Designing a minibinder for an HTH marR-type domain-containing protein

Our target is an HTH marR-type domain-containing protein: MEKYKSIDHQLRATWQTVAKMYNEQAVKHDSTMATAFVLLNIDKVKGTPSTALGPLMGMEPTSLSRILKNMEDKGAISREKNPEDGRSVIIKLTAYGKEMRAISKGHVIQFNDTVMHHVTEKDLEGFFKVTSAINKLIATKEIYKEISKKAV

Our starting binder is: SGRAEFRIAQELAFIVEDIFDDYEEEIREKLKEKGMEFSEAFDSDENWIELLEVMVEEAEENPGDDGDRAELRLVKKMLKMAKREARRRQ

Predicted starting complex, target first:
């Protein structure tokens, strides 16, 4: 029996179990969940500008830079000059990186497909409606909107 | 805003990118027949829905293994949700 169901607790608790599951799969391939999601945000054919990856993943530049360096050291990515913007680099997958990405893609697709087959369409739509409402309230700064004080 | 390319990158954007990479010429040709460039897909709900419809069409013409079928099911779910969201905004 769930003793205390709050929105933020449920989001954190469920994500932590999903993340643990993804990490357990990634470790079988000498990888991590964080690396897997960086791989998935790199276009498998064209590569992805390094300046685009941080915003796409909602990551701090220093955290992303550390992951990319580790991936480069392991031979999963290379860096190329961006011919359309000489001030940025294109992060490209090596053959090994493409293999790691395909494995990570399989794990994410299987998770989503499996869960979608075990819940009703109505409940799934309800989940996305709730999560969208949360994101909108945060983006519009409605959560901690200050109440005007009355003059005394 | 530079509309973060593939703003759908949150959950399953890699699927859209992968299908486009696999069938780029076919998808561009079908979009051109509808008067649209791939770069315009994120300009409106209508353009986004059109891209997803073209991608479902291409993926269905090229069936593959169990992983490819699961991918197609997810793209079809994305299309259904996009259509519902577009109607809700109208």
């Amino acid at each position: 029996m769930e003793k205390y169901k709050s929105i933020d607790h449920q989001l954190r608790a469920t994500w932590q179990t999903v993340a643990k599951m993804y990490n357990e799969q990634a470790v079988k391939h000498d990888s991590t969940m964080a690396t897997a999601f960086v791989l998935l945000n790199i276009d498998k054919v064209k590569g992805t500008p390094s300046t685009a990856l941080g915003p796409l993943m909602g990551m701090e530049p220093t955290s992303l830079s550390r992951i990319l360096k580790n991936m480069e050291d392991k031979g999963a990515i290379s860096r190329e000059k961006n011919p359309e913007d000489g001030r940025s680099v294109i992060i490209k997958l090596t053959a090994y990186g493409k293999e790691m990405r395909a494995i990570s893609k399989g794990h994410v697709i299987q998770f989503n497909d499996t869960v979608m087959h075990h819940v009703t369409e109505k409940d799934l739509e309800g989940f996305f409606k709730v999560t969208s409402a949360i994101n909108k309230l945060i983006a519009t700064k409605e959560i901690y909107k200050e109440i005007s004080k009355k003059a005394v | 805003s530079g509309r973060a390319e593939f703003r759908i990158a949150q959950e399953l954007a890699f699927i859209v990118e992968d299908i486009f990479d696999d069938y780029e010429e076919e998808i561009r040709e079908k979009l051109k027949e509808k008067g649209m460039e791939f770069s315009e897909a994120f300009d409106s709900d209508e353009n986004w829905i059109e891209l997803l419809e073209v991608m479902v069409e291409e993926a269905e013409e090229n069936p593959g293994d169990d992983g490819d079928r699961a991918e197609l099911r997810l793209v079809k779910k994305m299309l259904k949700m996009a259509k519902r969201e577009a109607r809700r905004r109208q």

All structures and changes in binding here come from prediction, not measurement.

Mutant 1. When it comes to isoleucine 15 to arginine, glutamate 24 to tyrosine and lysine 77 to phenylalanine, predicted binding gets much worse. In the starting binder, Ile15 rests against target Ile109, while Glu24 and Lys77 form salt bridges with target Lys46 and Glu121. The mutant cannot be placed reliably. Losing both charge pairs and putting a charge beside Ile109 could all contribute.

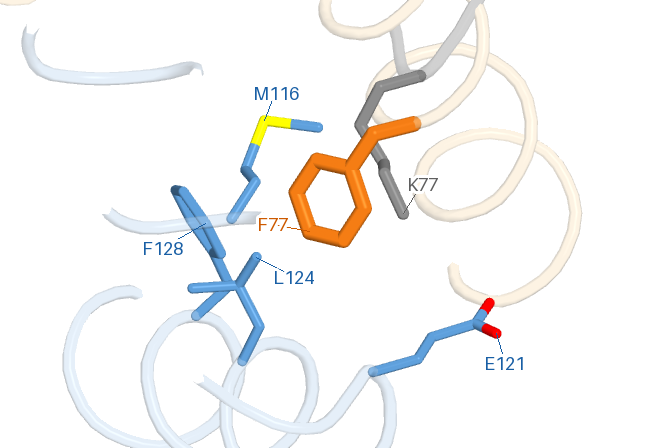
Lysine 77 to phenylalanine near target Met116, Glu121, Leu124 and Phe128, with the old side chain gray, the new one orange and target residues blue. These views use one predicted model apiece and draw its polar contacts as dashes; only those that persist from model to model count as bonds in the text.

Mutant 2. Once phenylalanine 6 is changed to tyrosine, the predicted interaction is about that of the current lead, still our starting design. Neither ring makes steady contact with the target, so the added hydroxyl presumably has little to act on.

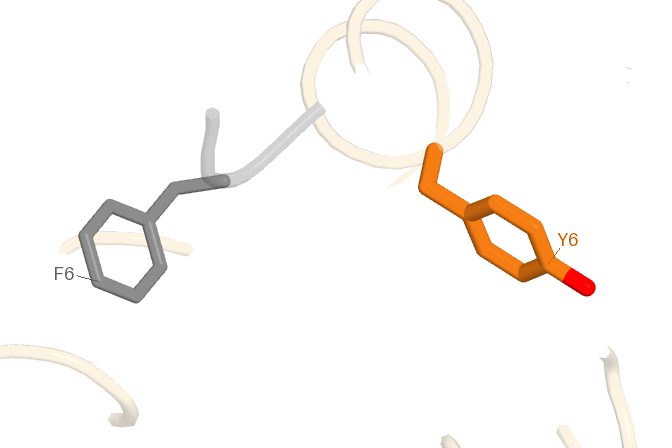
Phenylalanine 6 to tyrosine, with no target residue close enough to draw.

Mutant 3. Carrying glutamate 5 to lysine, aspartate 18 to phenylalanine and phenylalanine 20 to tyrosine, the binder is predicted to be impaired. Its Asp18 forms salt bridges with target Arg101 and Lys105, which a ring cannot do. The binder shifts, and Phe18 takes over target Leu40, Lys105 and Val108 from binder Phe14, apparently a poor trade. Positions 5 and 20 have little or no target contact.

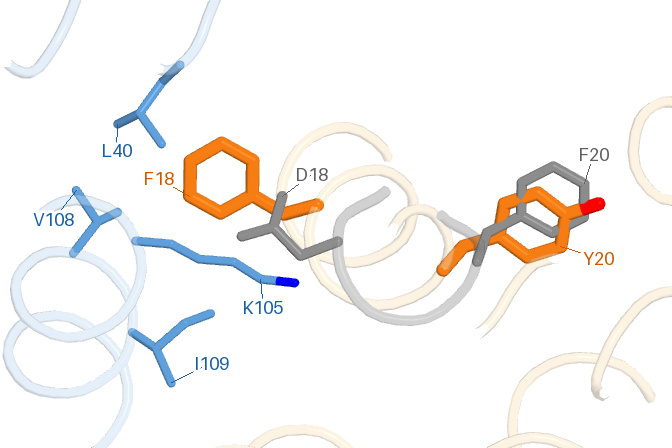
Aspartate 18 to phenylalanine and phenylalanine 20 to tyrosine, with target Leu40, Lys105, Val108 and Ile109.

Mutant 4. With phenylalanine 14 to asparagine applied, predicted binding is sharply reduced. The ring, on the binder's first helix, lies against target Leu40, Lys105 and Val108; with asparagine, no dependable complex emerges. A small polar amide probably cannot cover this largely greasy patch.

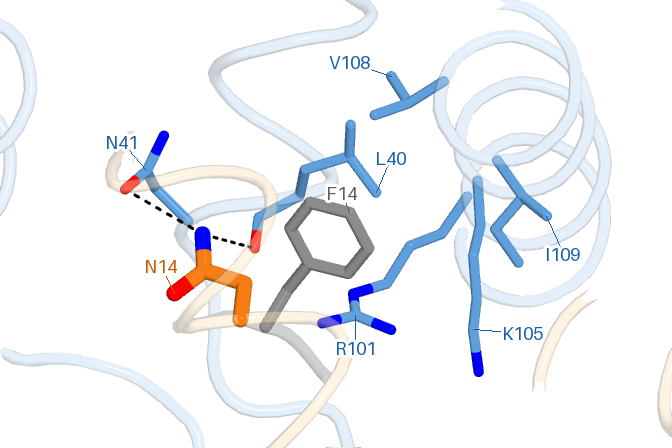
Phenylalanine 14 to asparagine, near target Leu40, Lys105, Val108 and Ile109.

Mutant 5. We look next at glutamate 11 to aspartate with phenylalanine 14 to methionine, and the predicted call is little change. Binder Met14 keeps only target Leu40, while Asp11 newly reaches target Val108. Flexible, nonpolar methionine may partly substitute for the ring, perhaps helped by Asp11. We keep the current lead.

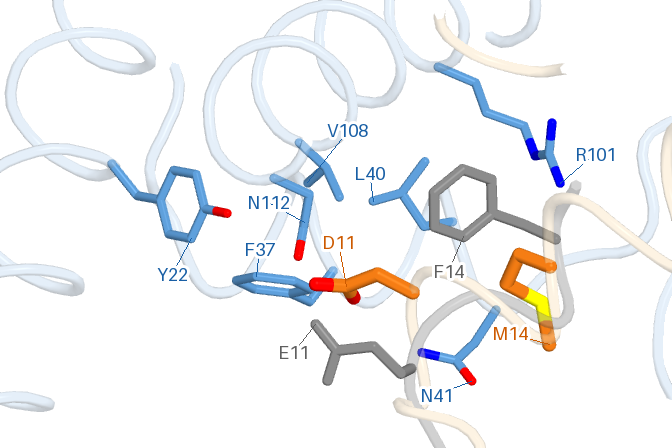
Phenylalanine 14 to methionine and glutamate 11 to aspartate, with target residues including Leu40 and Val108.

Mutant 6. Our model suggests that glutamate 5 to aspartate with glutamate 71 to tyrosine severely hinders recognition. Glu71, on the binder's fourth helix, pairs with target Lys105 and leans on Ile109, whereas position 5 has no steady partner. The mutant's placement is uncertain, but exchanging that salt bridge for a bulky ring is the likelier cause.

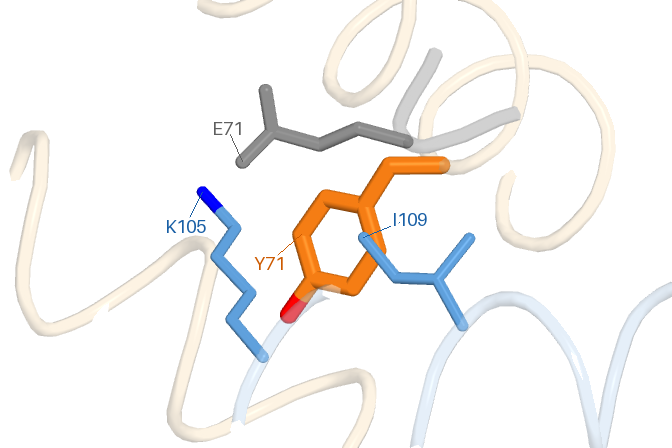
Glutamate 71 to tyrosine, beside target Lys105 and Ile109.

Mutant 7. Now, when phenylalanine 14, glutamate 17 and leucine 74 all go to arginine, predicted binding gets much worse. Binder Glu17 sits near the like-charged target Asp43, so reversing its charge could help. But binder Phe14 and Leu74 make nonpolar contacts, the latter with target Ile109, Asn112 and Met116. No reliable complex forms in the model, plausibly because these patches accommodate charges poorly.

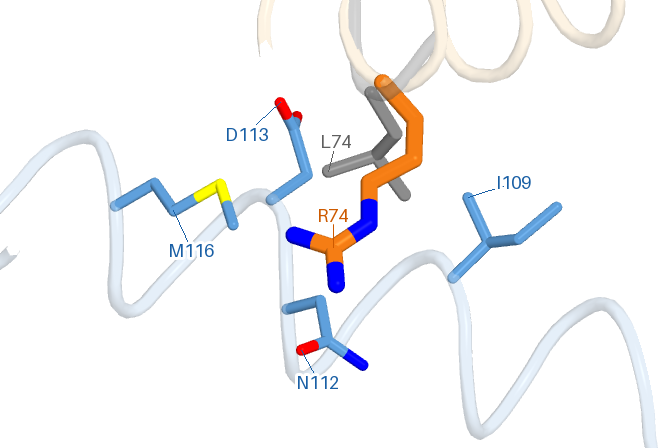
Leucine 74 to arginine, overlaid near target Ile109, Asn112, Asp113 and Met116.

Mutant 8. Once arginine 73 is changed to lysine, the predicted interaction is undermined. Both side chains bridge to target Asp113 and touch His117, so the contacts do not explain the loss. Arginine's broader hydrogen-bonding group may suit the site better.

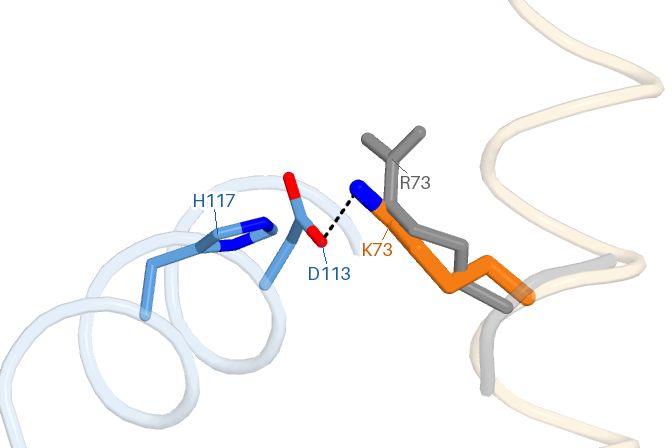
Arginine 73 to lysine, with target Asp113 and His117.

Mutant 9. Carrying glycine 67 to valine, the binder is improved in predicted binding. Glycine makes no steady contact, whereas valine just grazes target Gly106 and Ile109. It may fill a small gap, or stiffen the binder's fourth helix. This becomes the current lead.

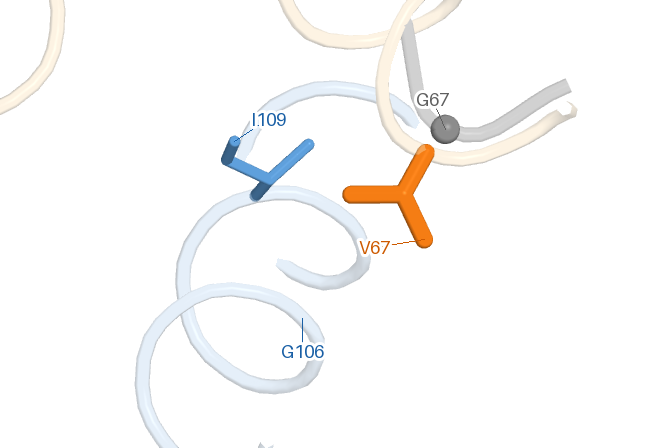
Glycine 67 to valine, near target Gly106 and Ile109.

Mutant 10. With phenylalanine 6 to tyrosine, methionine 78 to phenylalanine and lysine 80 to arginine applied, predicted binding is enhanced. Binder Met78 has no steady partner, but Phe78 reaches target Met116 and Phe128, both good nonpolar company for a ring. Binder Arg80 keeps the salt bridge to target Glu121, Tyr6 still lacks a partner, and Val67 settles against target Gly106 and Ile109. Phe78 is a plausible contributor, though untested alone. All three mutations enter the current lead.

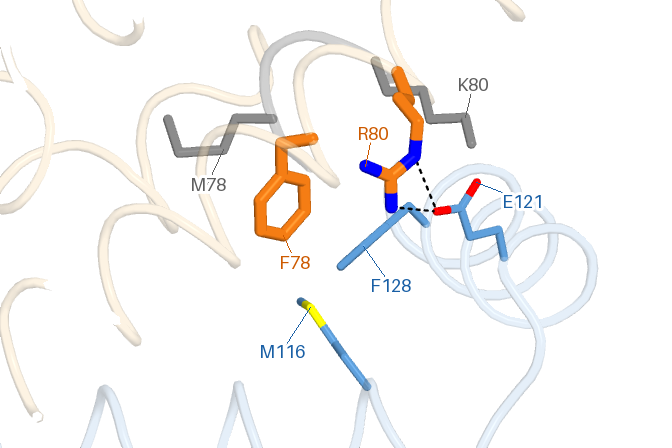
Lysine 80 to arginine and methionine 78 to phenylalanine, with target Met116, Glu121 and Phe128.

Mutant 11. We turn to aspartate 18 to tyrosine with arginine 73 to leucine, and the predicted call is greatly reduced binding. The binder loses salt bridges to target Arg101, Lys105 and Asp113. As in mutant 3, it shifts, and the ring at 18 replaces Phe14 against target Leu40 and Val108. A new backbone hydrogen bond to target Lys105 apparently cannot compensate.

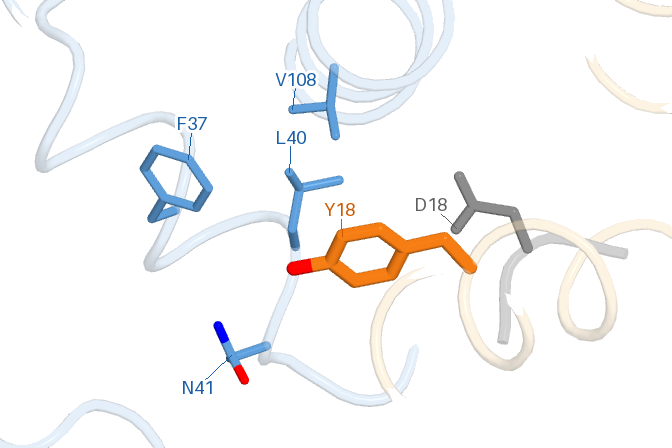
Aspartate 18 to tyrosine, with target Phe37, Leu40, Asn41 and Val108.

Mutant 12. Our model suggests that phenylalanine 14 to leucine strongly hinders recognition. In the current lead the ring spans target Leu40, Lys105, Val108 and Ile109; leucine keeps only Leu40. Binder Asp18 and Asp21 also lose their close fit against target Lys44 and Val45. Being nonpolar is apparently not enough, and branched leucine may adapt less readily than methionine.

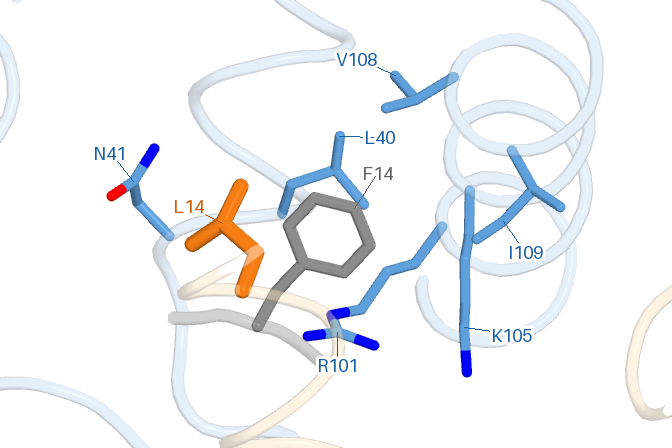
Phenylalanine 14 to leucine, near target Leu40, Lys105, Val108 and Ile109.

Mutant 13. When it comes to alanine 9 to proline, predicted binding stays about where it was. Neither residue steadily contacts the target. Proline usually disturbs helices, but may be tolerated this early in the binder's first helix. We leave it out.

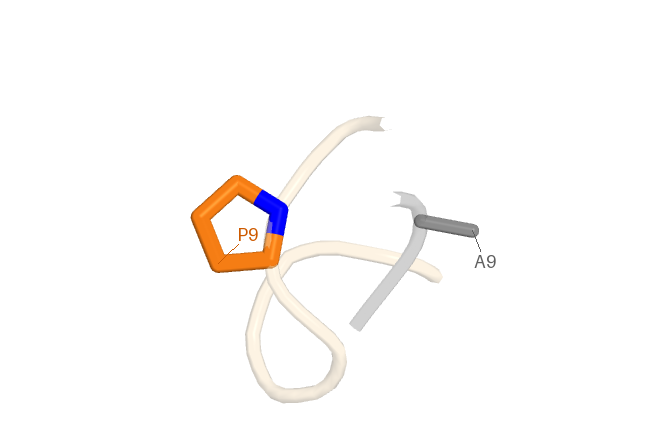
Alanine 9 to proline, with no target residue close enough to draw.

Mutant 14. Once alanine 70 is changed to glycine, the predicted interaction is weakened. Alanine's methyl group sits against target Asp113, while glycine only brushes Ile109. Binder Phe14 and Ile15 also lose target Ile109, and Val67 loses target Gly106. A more flexible helix may loosen the surrounding fit.

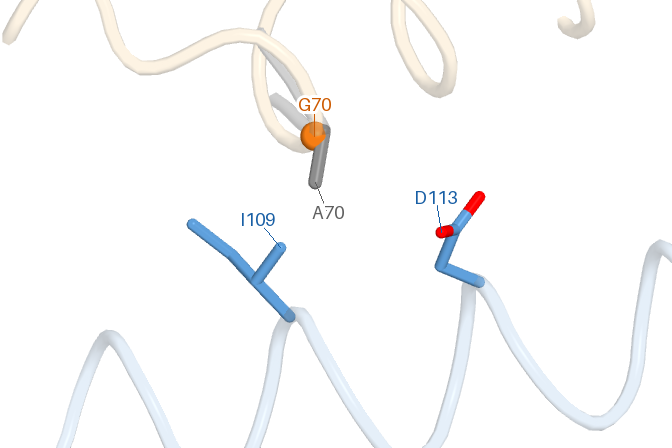
Alanine 70 to glycine, with target Ile109 and Asp113.

Mutant 15. Carrying glutamate 29 to alanine and leucine 74 to isoleucine, the binder is predicted to bind better. Position 29 has no steady target contact, and Ile74 meets the same target residues as leucine: Ile109, Asn112, Asp113 and Met116. The contacts leave the gain unexplained, though isoleucine's branching might fit more snugly. Both mutations join the current lead.

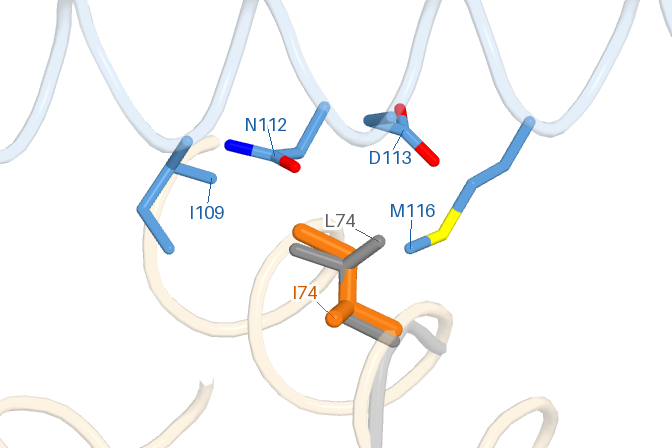
Leucine 74 to isoleucine, with target Ile109, Asn112, Asp113 and Met116.

Mutant 16. With phenylalanine 14 to leucine and arginine 80 to lysine applied, predicted binding is reduced. Binder Leu14 keeps target Leu40 and picks up Phe37 and Asn41, but gives up Lys105, Val108 and Ile109. Binder Lys80 still pairs with target Glu121, so, given mutant 12, the missing ring is the likelier cause.

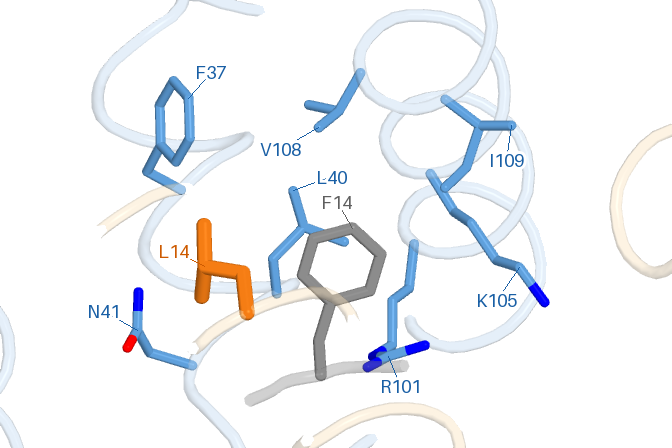
Phenylalanine 14 to leucine, with target residues including Phe37, Leu40, Asn41 and Val108.

The best design is mutant 15, predicted to bind far better than the start, with a confidently modelled interface. It carries Tyr6, Ala29, Val67, Ile74, Phe78 and Arg80.

Its sequence is: SGRAEYRIAQELAFIVEDIFDDYEEEIRAKLKEKGMEFSEAFDSDENWIELLEVMVEEAEENPGDDVDRAELRIVKKFLRMAKREARRRQ

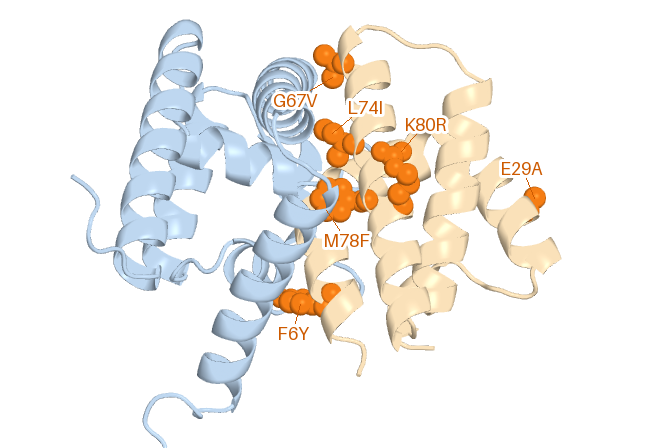
The final complex, with the target pale blue, the binder pale orange and side chains that differ from the start as orange spheres.

So what does this target want? The predictions favor two helices presenting nonpolar side chains flanked by matching charges. On the binder's first helix, they favor phenylalanine at 14 against target Leu40, Lys105, Val108 and Ile109, with Ile15 alongside. Binder Asp18 pairs with target Arg101 and Lys105, and acids at 21, 22 and 24 meet the target loop's Lys44 and Lys46.

On the fourth helix, they favor Val67, Ala70 and Ile74 along the target's Gly106 to Met116 stretch, and Phe78 against target Met116 and Phe128. Around these, binder Glu71 pairs with target Lys105, Arg73 with target Asp113, and Lys77 and Arg80 with target Glu121.

The predictions argue against asparagine or leucine at 14, glycine at 70 and lysine at 73. Less directly, since those mutations come in combinations, they disfavor rings replacing the salt bridges at 18, 24, 71 or 77, and arginine at the nonpolar positions 14, 15 and 74.